# Nanobody changes at the surface of an archaeal KH domain-containing protein

A helical arginine stood out at the binding site of the target, an archaeal KH domain-containing protein: all three complementarity-determining regions (CDRs) of the starting nanobody touched it, as did the framework. Every structure and binding outcome here was computed, and none was measured.

Target sequence: MSRITYNADSLKVMTLFEKITRTRVKDYFIDSNNLMNFVVPQEMLGKAIGKHAANVRKMESMLKKKVRIIGFTESEAEFAKNLIHPLRAEVEFKEGVITMKADDTRTKAFLIGRNQSNIKNNLDIMRKYFKDVQDLKVI

Starting nanobody: QVQLAESGGGLVQPGGSLRLSCSASGGFSSGYLMGWYRQAPGKQRELVASISDDGGDETNYADSVKGRFTISRDNVEKRVYLEMNNLKPEDTAVYYCNAIRHNFDYWGQGTQVTVSS

Modelled complex:
């Protein structure tokens, strides 16, 4: 794994996150939907979110931006499931394509997003960590 | 802290109308997917209607309520409504408001709707 270098503002945000959640952050970035994304080890995801998302709400209140916490795993399909938490879908990774089968039309519509904004954003995040991911489809 | 509260349930005759309201605190702005679910005794909770807040007015309805129910949102008052018209006995259920965002979903406590003579 290559060393990631962060500017001073990002280090302050990551330090605040670790203080609030009592977890170690693996990565931090702002995505194309202007969300602040914090990547933690998958086993720390529940602790980082907090009961009733208390830690997420506190971060959002202090930072004045929307926050997503993502559980990191080395499985493409499991990482895709983590991206969409708490939404549920059956996820398959085959021949470079992540396919999400949504549980209902409400979930499907949100996973795609207006002008495909959510599906495009999540594909970009998948590609940040998994070079073998070519496409993301929602059915 | 985000809290959801439903109101507007009650007893109504077949063919009647009710308007359910769900109040939300804690900044239900973009990124929330709002919905109404219902659960009749002995049955699974089912989606009734949903409205996205990703910059559009995209709504979805269960087939059983299309044309009779309307979901809407008031972003100034931070409320979500379900207008229920031409109510039938099979619409009898506890109705729940739900809000989904990244990392968590929120549920209200439910409001009873009873359609009976």
């Amino acid at each position: 794994m290559s060393r990631i270098t962060y500017n001073a503002d990002s280090l302050k945000v990551m330090t605040l996150f670790e203080k609030i959640t009592r977890t170690r952050v693996k990565d931090y970035f702002i995505d194309s939907n202007n969300l602040m994304n914090f990547v933690v080890p998958q086993e720390m995801l529940g602790k980082a979110i907090g009961k009733h998302a208390a830690n997420v709400r506190k971060m959002e209140s202090m930072l004045k931006k929307k926050v997503r916490i993502i559980g990191f795993t080395e499985s493409e399909a499991e990482f895709a499931k983590n991206l969409i938490h708490p939404l549920r879908a059956e996820v398959e990774f085959k021949e470079g394509v992540i396919t999400m089968k949504a549980d209902d039309t409400r979930t499907k519509a949100f996973l795609i997003g207006r002008n495909q904004s959510n599906i495009k954003n999540n594909l970009d995040i998948m590609r940040k960590y998994f070079k073998d991911v070519q496409d993301l489809k929602v059915i | 802290q985000v809290q959801l509260a439903e109101s507007g349930g009650g007893l109504v005759q077949p063919g009647g109308s009710l308007r359910l309201s769900c109040s939300a605190s804690g900044g239900f702005s973009s990124g929330y997917l709002m919905g109404w679910y219902r659960q009749a005794p002995g049955k699974q909770r089912e989606l009734v209607a949903s409205i996205s807040d990703d910059g559009g007015d995209e709504t979805n309805y269960a087939d059983s309520v299309k044309g009779r129910f309307t979901i809407s949102r008031d972003n100034v008052e931070k409320r979500v409504y379900l207008e229920m018209n031409n109510l039938k006995p099979e619409d009898t259920a506890v109705y729940y408001c739900n809000a989904i965002r990244h990392n968590f979903d929120y549920w209200g406590q439910g409001t009873q709707v009873t359609v009976s003579s």

Numbering is sequential along each chain and follows no antibody scheme. Beyond that arginine, Arg106, the target offered Arg114 to CDR2, and Glu60 and several hydrophobic residues to CDR3. Each candidate was made from and compared with the incumbent, the best nanobody so far.

## 1. Ser29→Leu and Gly31→Leu

In CDR1, Ser29 had no consistent partner and Gly31 grazed target Lys66. With leucine at both positions, predicted binding was far weaker. No reliable binding mode emerged, and the sparse original contacts did not explain why.

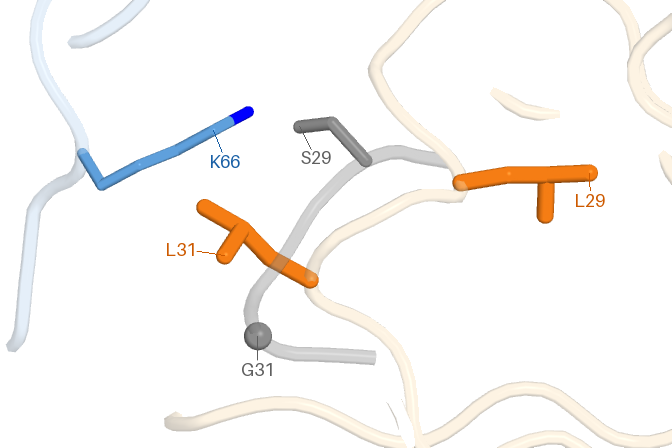
Ser29→Leu and Gly31→Leu with target Lys66; old side chains are gray, new ones orange and target residues blue. Here and below, any dashes link polar atoms that lie close in one sampled model; only those that persist from model to model count as bonds in the text.

## 2. Ile100→Arg and Tyr106→Phe

In CDR3, Ile100 rested against target Pro86 and Leu87, while Tyr106 brushed target His52, Ala53 and Arg57. The candidate was predicted to bind far worse and could not be placed reliably. A charge may suit that hydrophobic patch poorly, though neither change was tested alone.

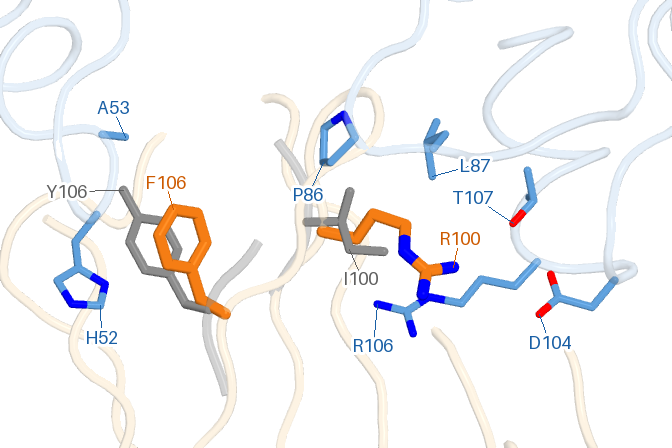
Ile100→Arg and Tyr106→Phe overlaid on the incumbent's pose, with target His52, Ala53, Pro86 and Leu87.

## 3. Gly56→Ala and His102→Trp

Gly56 in CDR2 skimmed target Arg114, and His102 in CDR3 lay against target Leu35 and Arg68. Together the changes were predicted to stabilize the complex, and both were carried forward.

Trp102 left Leu35, kept Arg68 and reached target Ile84, Leu87, Phe110, Leu111 and Asn118. Ala56 still only skimmed Arg114, to which binder Asp54 gained a backbone hydrogen bond. The larger indole plausibly filled a mostly hydrophobic pocket, although its contribution was not separated from the alanine's.

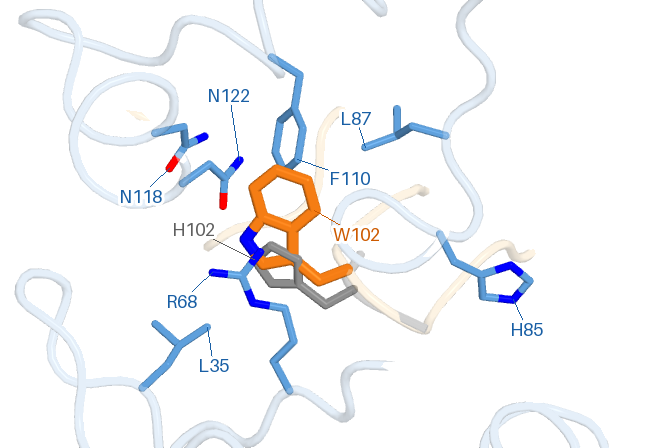
His102→Trp with target Leu35, Arg68, Leu87, Phe110 and Asn118.

## 4. Gly35→Arg and Asn103→Gln

Gly35 in CDR1 lightly touched target Arg106. Asn103 in CDR3 nestled among target Ile49, Val56, Arg68 and Ile69, hydrogen-bonding to the backbones of Ile69 and His85. The pair was predicted to be strongly deleterious, leaving the nanobody's position uncertain. Repulsion from Arg106 or the extra length of glutamine could have been responsible.

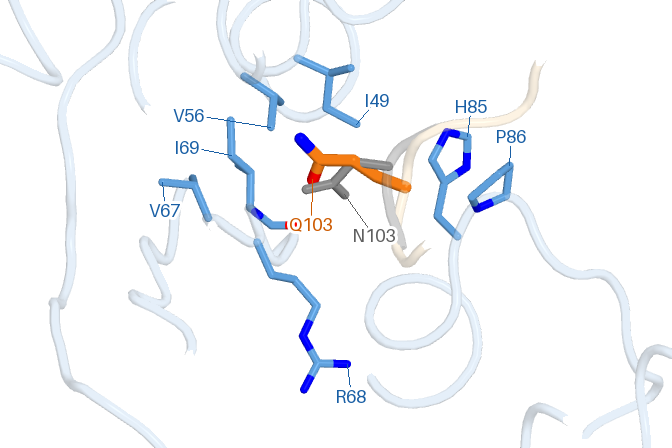
Asn103→Gln overlaid on the incumbent's pose, with target Ile49, Val56, Ile69 and His85.

## 5. Trp102→His and Asn103→Tyr

Trp102 occupied the pocket by target Leu87 and Phe110, and Asn103 bonded to the target backbone. Replacing both was expected to hurt greatly, and no dependable complex was modelled. Histidine probably gave up packing, while tyrosine may have been too bulky for the asparagine's niche.

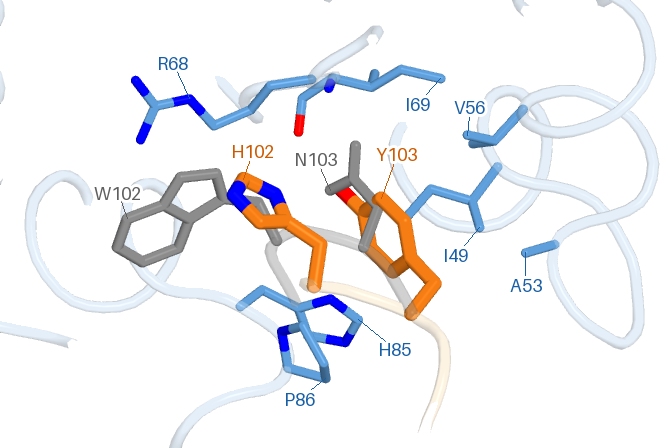
Trp102→His and Asn103→Tyr with target Ile49, Val56, Arg68 and Ile69.

## 6. Gly35→Ser and Arg101→Ile

Gly35 bordered target Arg106, while Arg101 in CDR3 formed a salt bridge with target Glu60, close to the like-charged Lys66. Predicted binding became much weaker, with no settled orientation. Losing the salt bridge was a plausible cause, but the serine could also have contributed.

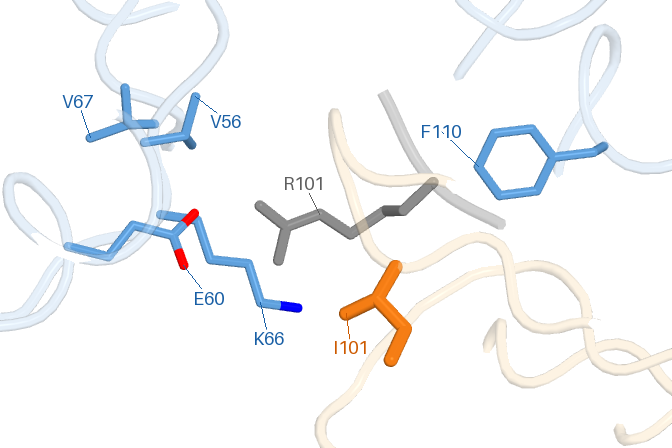
Arg101→Ile overlaid on the incumbent's pose, with target Glu60 and Lys66.

## 7. Trp102→Pro and Phe104→Gly

Trp102 sat in its pocket, and nearby Phe104 covered target Ala53, Val56 and Arg57. These changes were predicted to destabilize the complex severely. The new contacts were uncertain, but removing both rings likely cost packing, and proline and glycine may have reshaped CDR3.

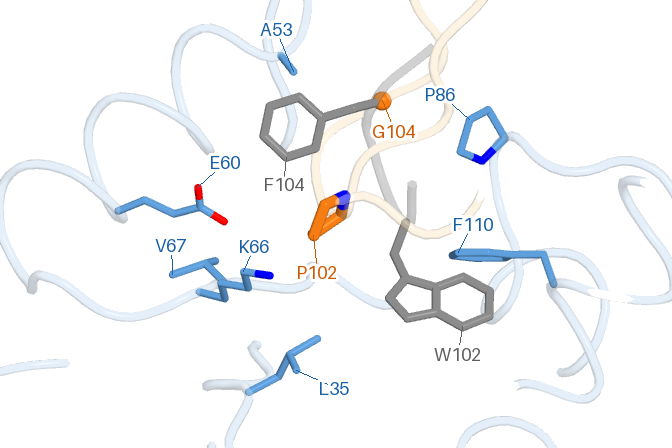
Trp102→Pro and Phe104→Gly overlaid on the incumbent's pose, with target Leu35, Ala53 and Phe110.

## 8. Gly55→Ile and Arg101→Tyr

Gly55 in CDR2 made marginal contact with target Arg114, and Arg101 paired with target Glu60. This candidate was predicted to bind much worse and had no trustworthy placement. Neutral tyrosine presumably could not replace the charge pair; the isoleucine's role remained unresolved.

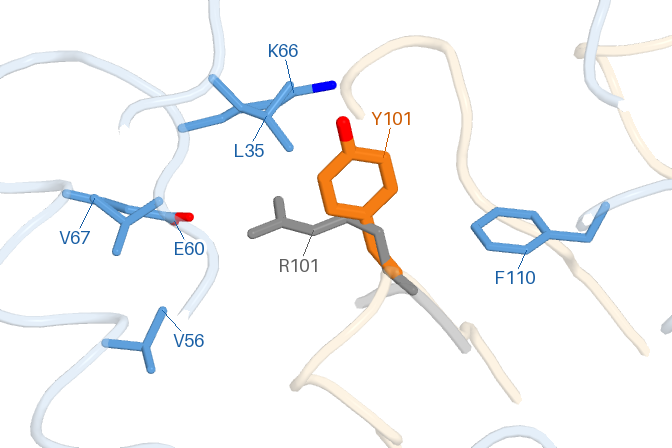
Arg101→Tyr with target Glu60, Lys66 and Val67.

## 9. Gly55→Ala

Gly55, at the fringe of target Arg114, was changed alone. Predicted binding was stronger, and Ala55 joined Ala56 and Trp102 in the incumbent.

Ala55 lay against target Ala109 and Phe110, while binder Ala56 gained packing and a backbone-to-backbone hydrogen bond with Ala109. Binder Asp54 traded its earlier Arg114 contacts for a backbone-to-backbone bond, and binder Leu33 lost its hydrogen bond to target Arg106. The added methyl apparently helped seat CDR2 against the helix.

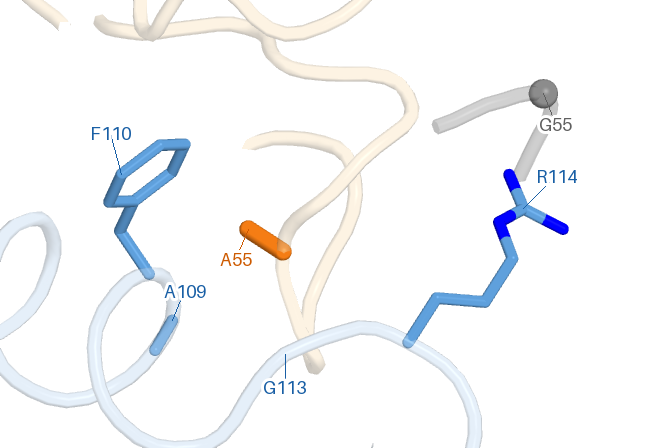
Gly55→Ala, with the old binder overlaid on the new pose, beside target Ala109, Phe110 and Arg114.

## 10. Asp53→Leu and Asp54→Asn

In CDR2, Asp53 grazed target Arg114 and Asp54 bonded to its backbone. Changing both was expected to hurt substantially. Neither replacement kept a steady contact, Ala55 lost its packing, and Ala56 lost its bond to target Ala109. The aspartates may have supported the loop's shape or complemented the charge of Arg114.

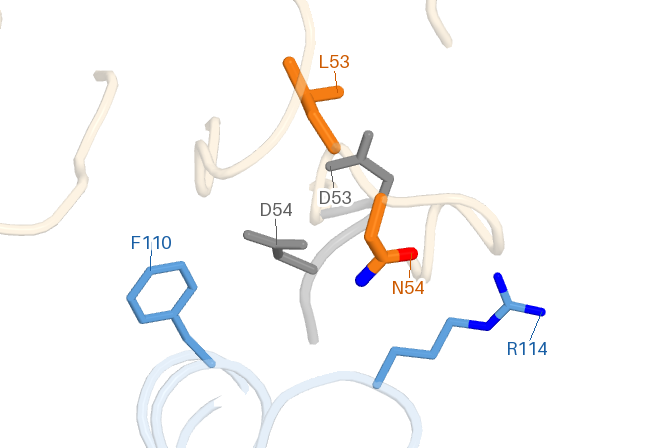
Asp53→Leu and Asp54→Asn with target Phe110 and Arg114.

## 11. Arg101→Lys

Arg101 held target Glu60 and now also hydrogen-bonded to the backbone of target Val67. With lysine, predicted binding was far weaker.

Lys101 made neither interaction and lay against target Phe110 instead. Binder Ser30, Asp54 and Ala55 also lost contacts. Positive charge alone thus seemed insufficient, perhaps because bridging both partners required arginine's longer reach and branched guanidinium group.

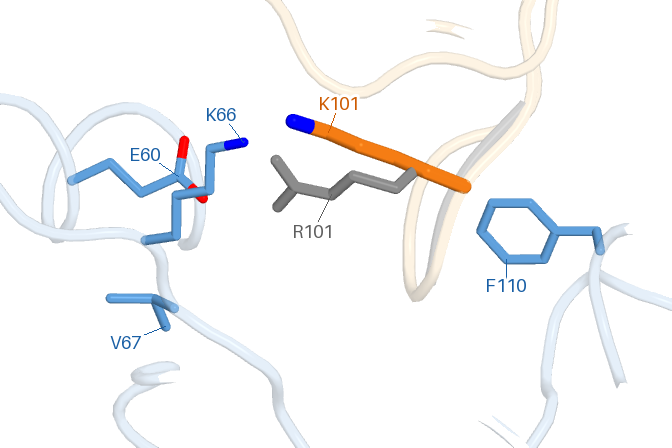
Arg101→Lys with target Glu60, Lys66, Val67 and Phe110.

## 12. Ile100→Val

Ile100 touched target Pro86 and Leu87. Shortening it was predicted to be roughly neutral, and the incumbent stayed. Val100 kept only Leu87, while binder Val2 gained contact with target Arg57. A slightly smaller hydrophobic residue appeared adequate here.

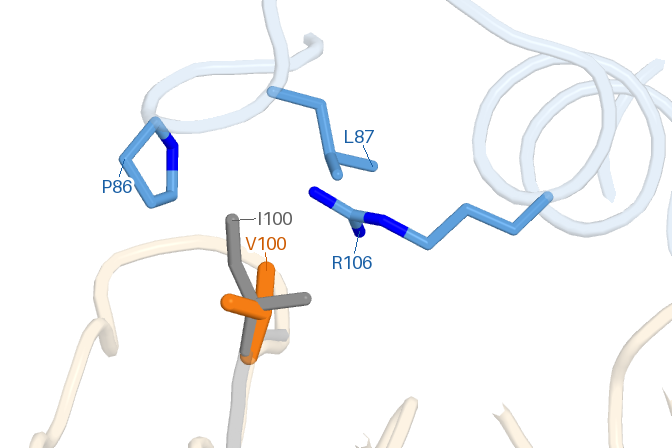
Ile100→Val with target Pro86, Leu87 and Arg106.

## 13. Ala55→Thr and Asn103→Phe

Ala55 met target Ala109 and Phe110, and Asn103 bonded to target Ile69 and His85. The changes were predicted to be highly deleterious, yielding no credible arrangement. Phenylalanine lacks the amide's hydrogen-bonding ability, and branched threonine may have crowded the helix; either could have mattered.

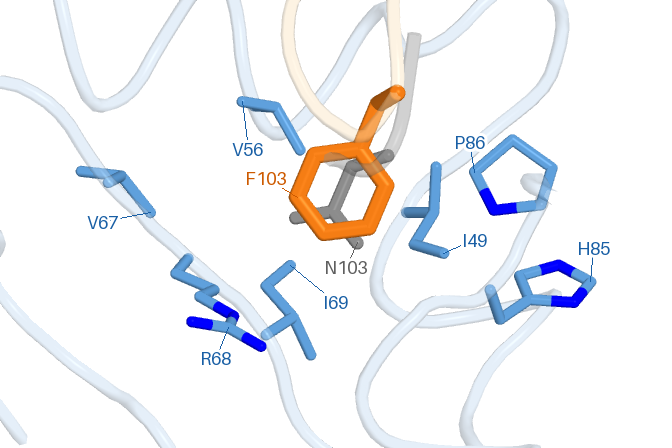
Asn103→Phe with target Ile49, Val56, Ile69 and His85.

## 14. Trp102→His and Asn103→Tyr

The changes of candidate 5 recurred with Ala55 present, replacing the pocket tryptophan and the asparagine bonded to target Ile69. Predicted binding was again far weaker, and the interface ill-defined. The new CDR2 contacts seemingly could not compensate.

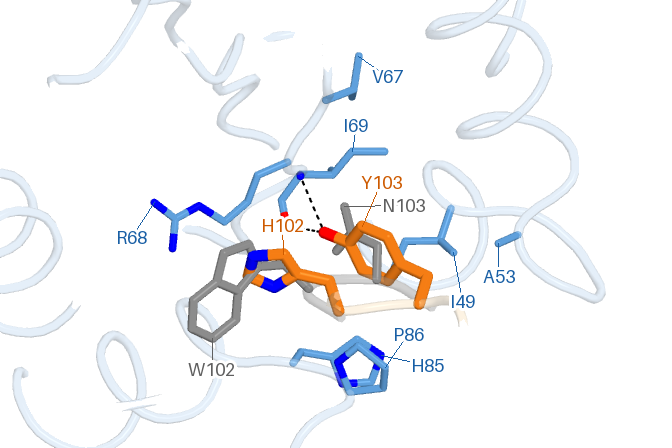
Trp102→His and Asn103→Tyr with target Ile49, Arg68, Ile69 and His85.

## 15. Arg101→Trp

Arg101 linked target Glu60 and Val67. Tryptophan was predicted to destabilize the complex greatly, and no convincing pose remained. Aromatic bulk appeared to be no substitute for arginine's polar interactions.

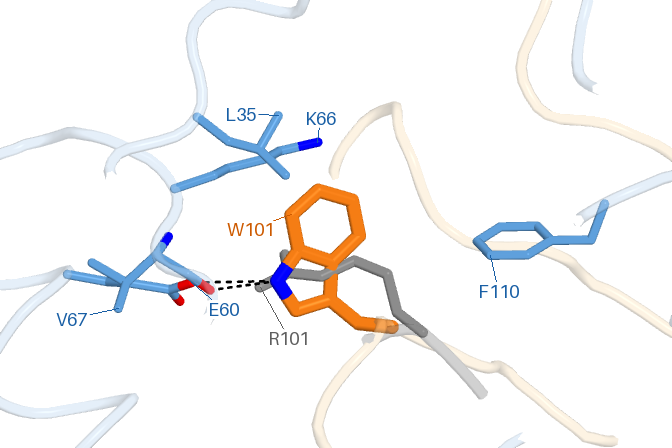
Arg101→Trp with target Glu60, Lys66 and Val67.

## 16. Ser30→Arg and Asp57→Phe

Ser30 in CDR1 hydrogen-bonded to target Lys66 through backbone and side chain, while Asp57 in CDR2 brushed target Ala109. The candidate was predicted to bind far worse.

Arg30 kept only the backbone bond, and Phe57 found no lasting partner. Binder Ala55 lost its packing, and binder Asp54 exchanged its bond to target Arg114 for packing. Repulsion near Lys66 or displacement of CDR2 may have contributed.

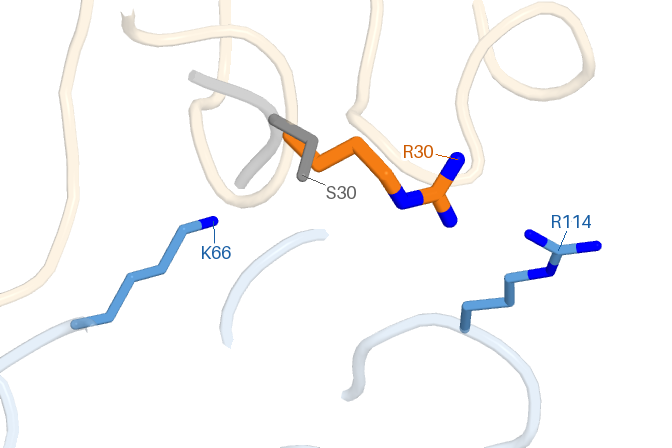
Ser30→Arg with target Lys66 and Arg114.

## The best design and what the predictions favored

Best sequence: QVQLAESGGGLVQPGGSLRLSCSASGGFSSGYLMGWYRQAPGKQRELVASISDDAADETNYADSVKGRFTISRDNVEKRVYLEMNNLKPEDTAVYYCNAIRWNFDYWGQGTQVTVSS

Candidate 9, carrying Gly55→Ala, Gly56→Ala and His102→Trp, was predicted to bind far better than the starting nanobody, with moderate confidence in its modelled interface.

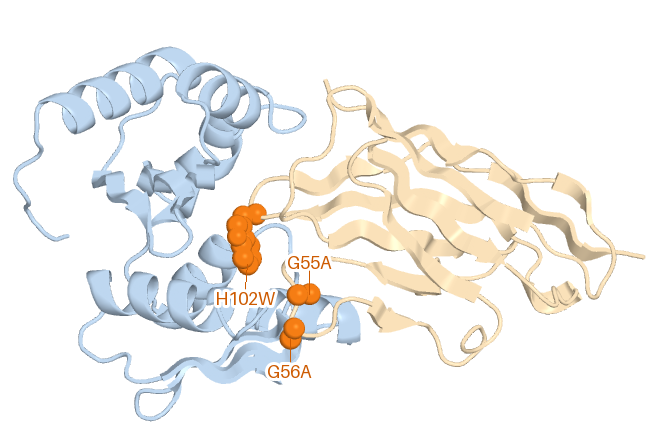
The final complex, with the target pale blue, the binder pale orange and the side chains from Gly55→Ala, Gly56→Ala and His102→Trp as orange spheres.

In CDR3, the predictions favored isoleucine or valine at 100 against target Leu87, and specifically arginine at 101 for target Glu60 and Val67. On evidence from paired changes only, they also favored tryptophan at 102 in the hydrophobic pocket, asparagine at 103 against the target backbone, and phenylalanine at 104 over target Val56. In CDR2 they favored small alanines at 55 and 56 beside target Ala109, with only the former tested alone. Binder Leu33, Tyr37, Leu47 and Ser50 surrounded target Arg106 but were never varied.

The predictions argued against replacing binder Arg101, even with lysine. Less directly, they disfavored enlarging residue 103, removing the rings at 102 and 104, placing a positive charge at 30, 35 or 100, and giving up the aspartates at 53 and 54.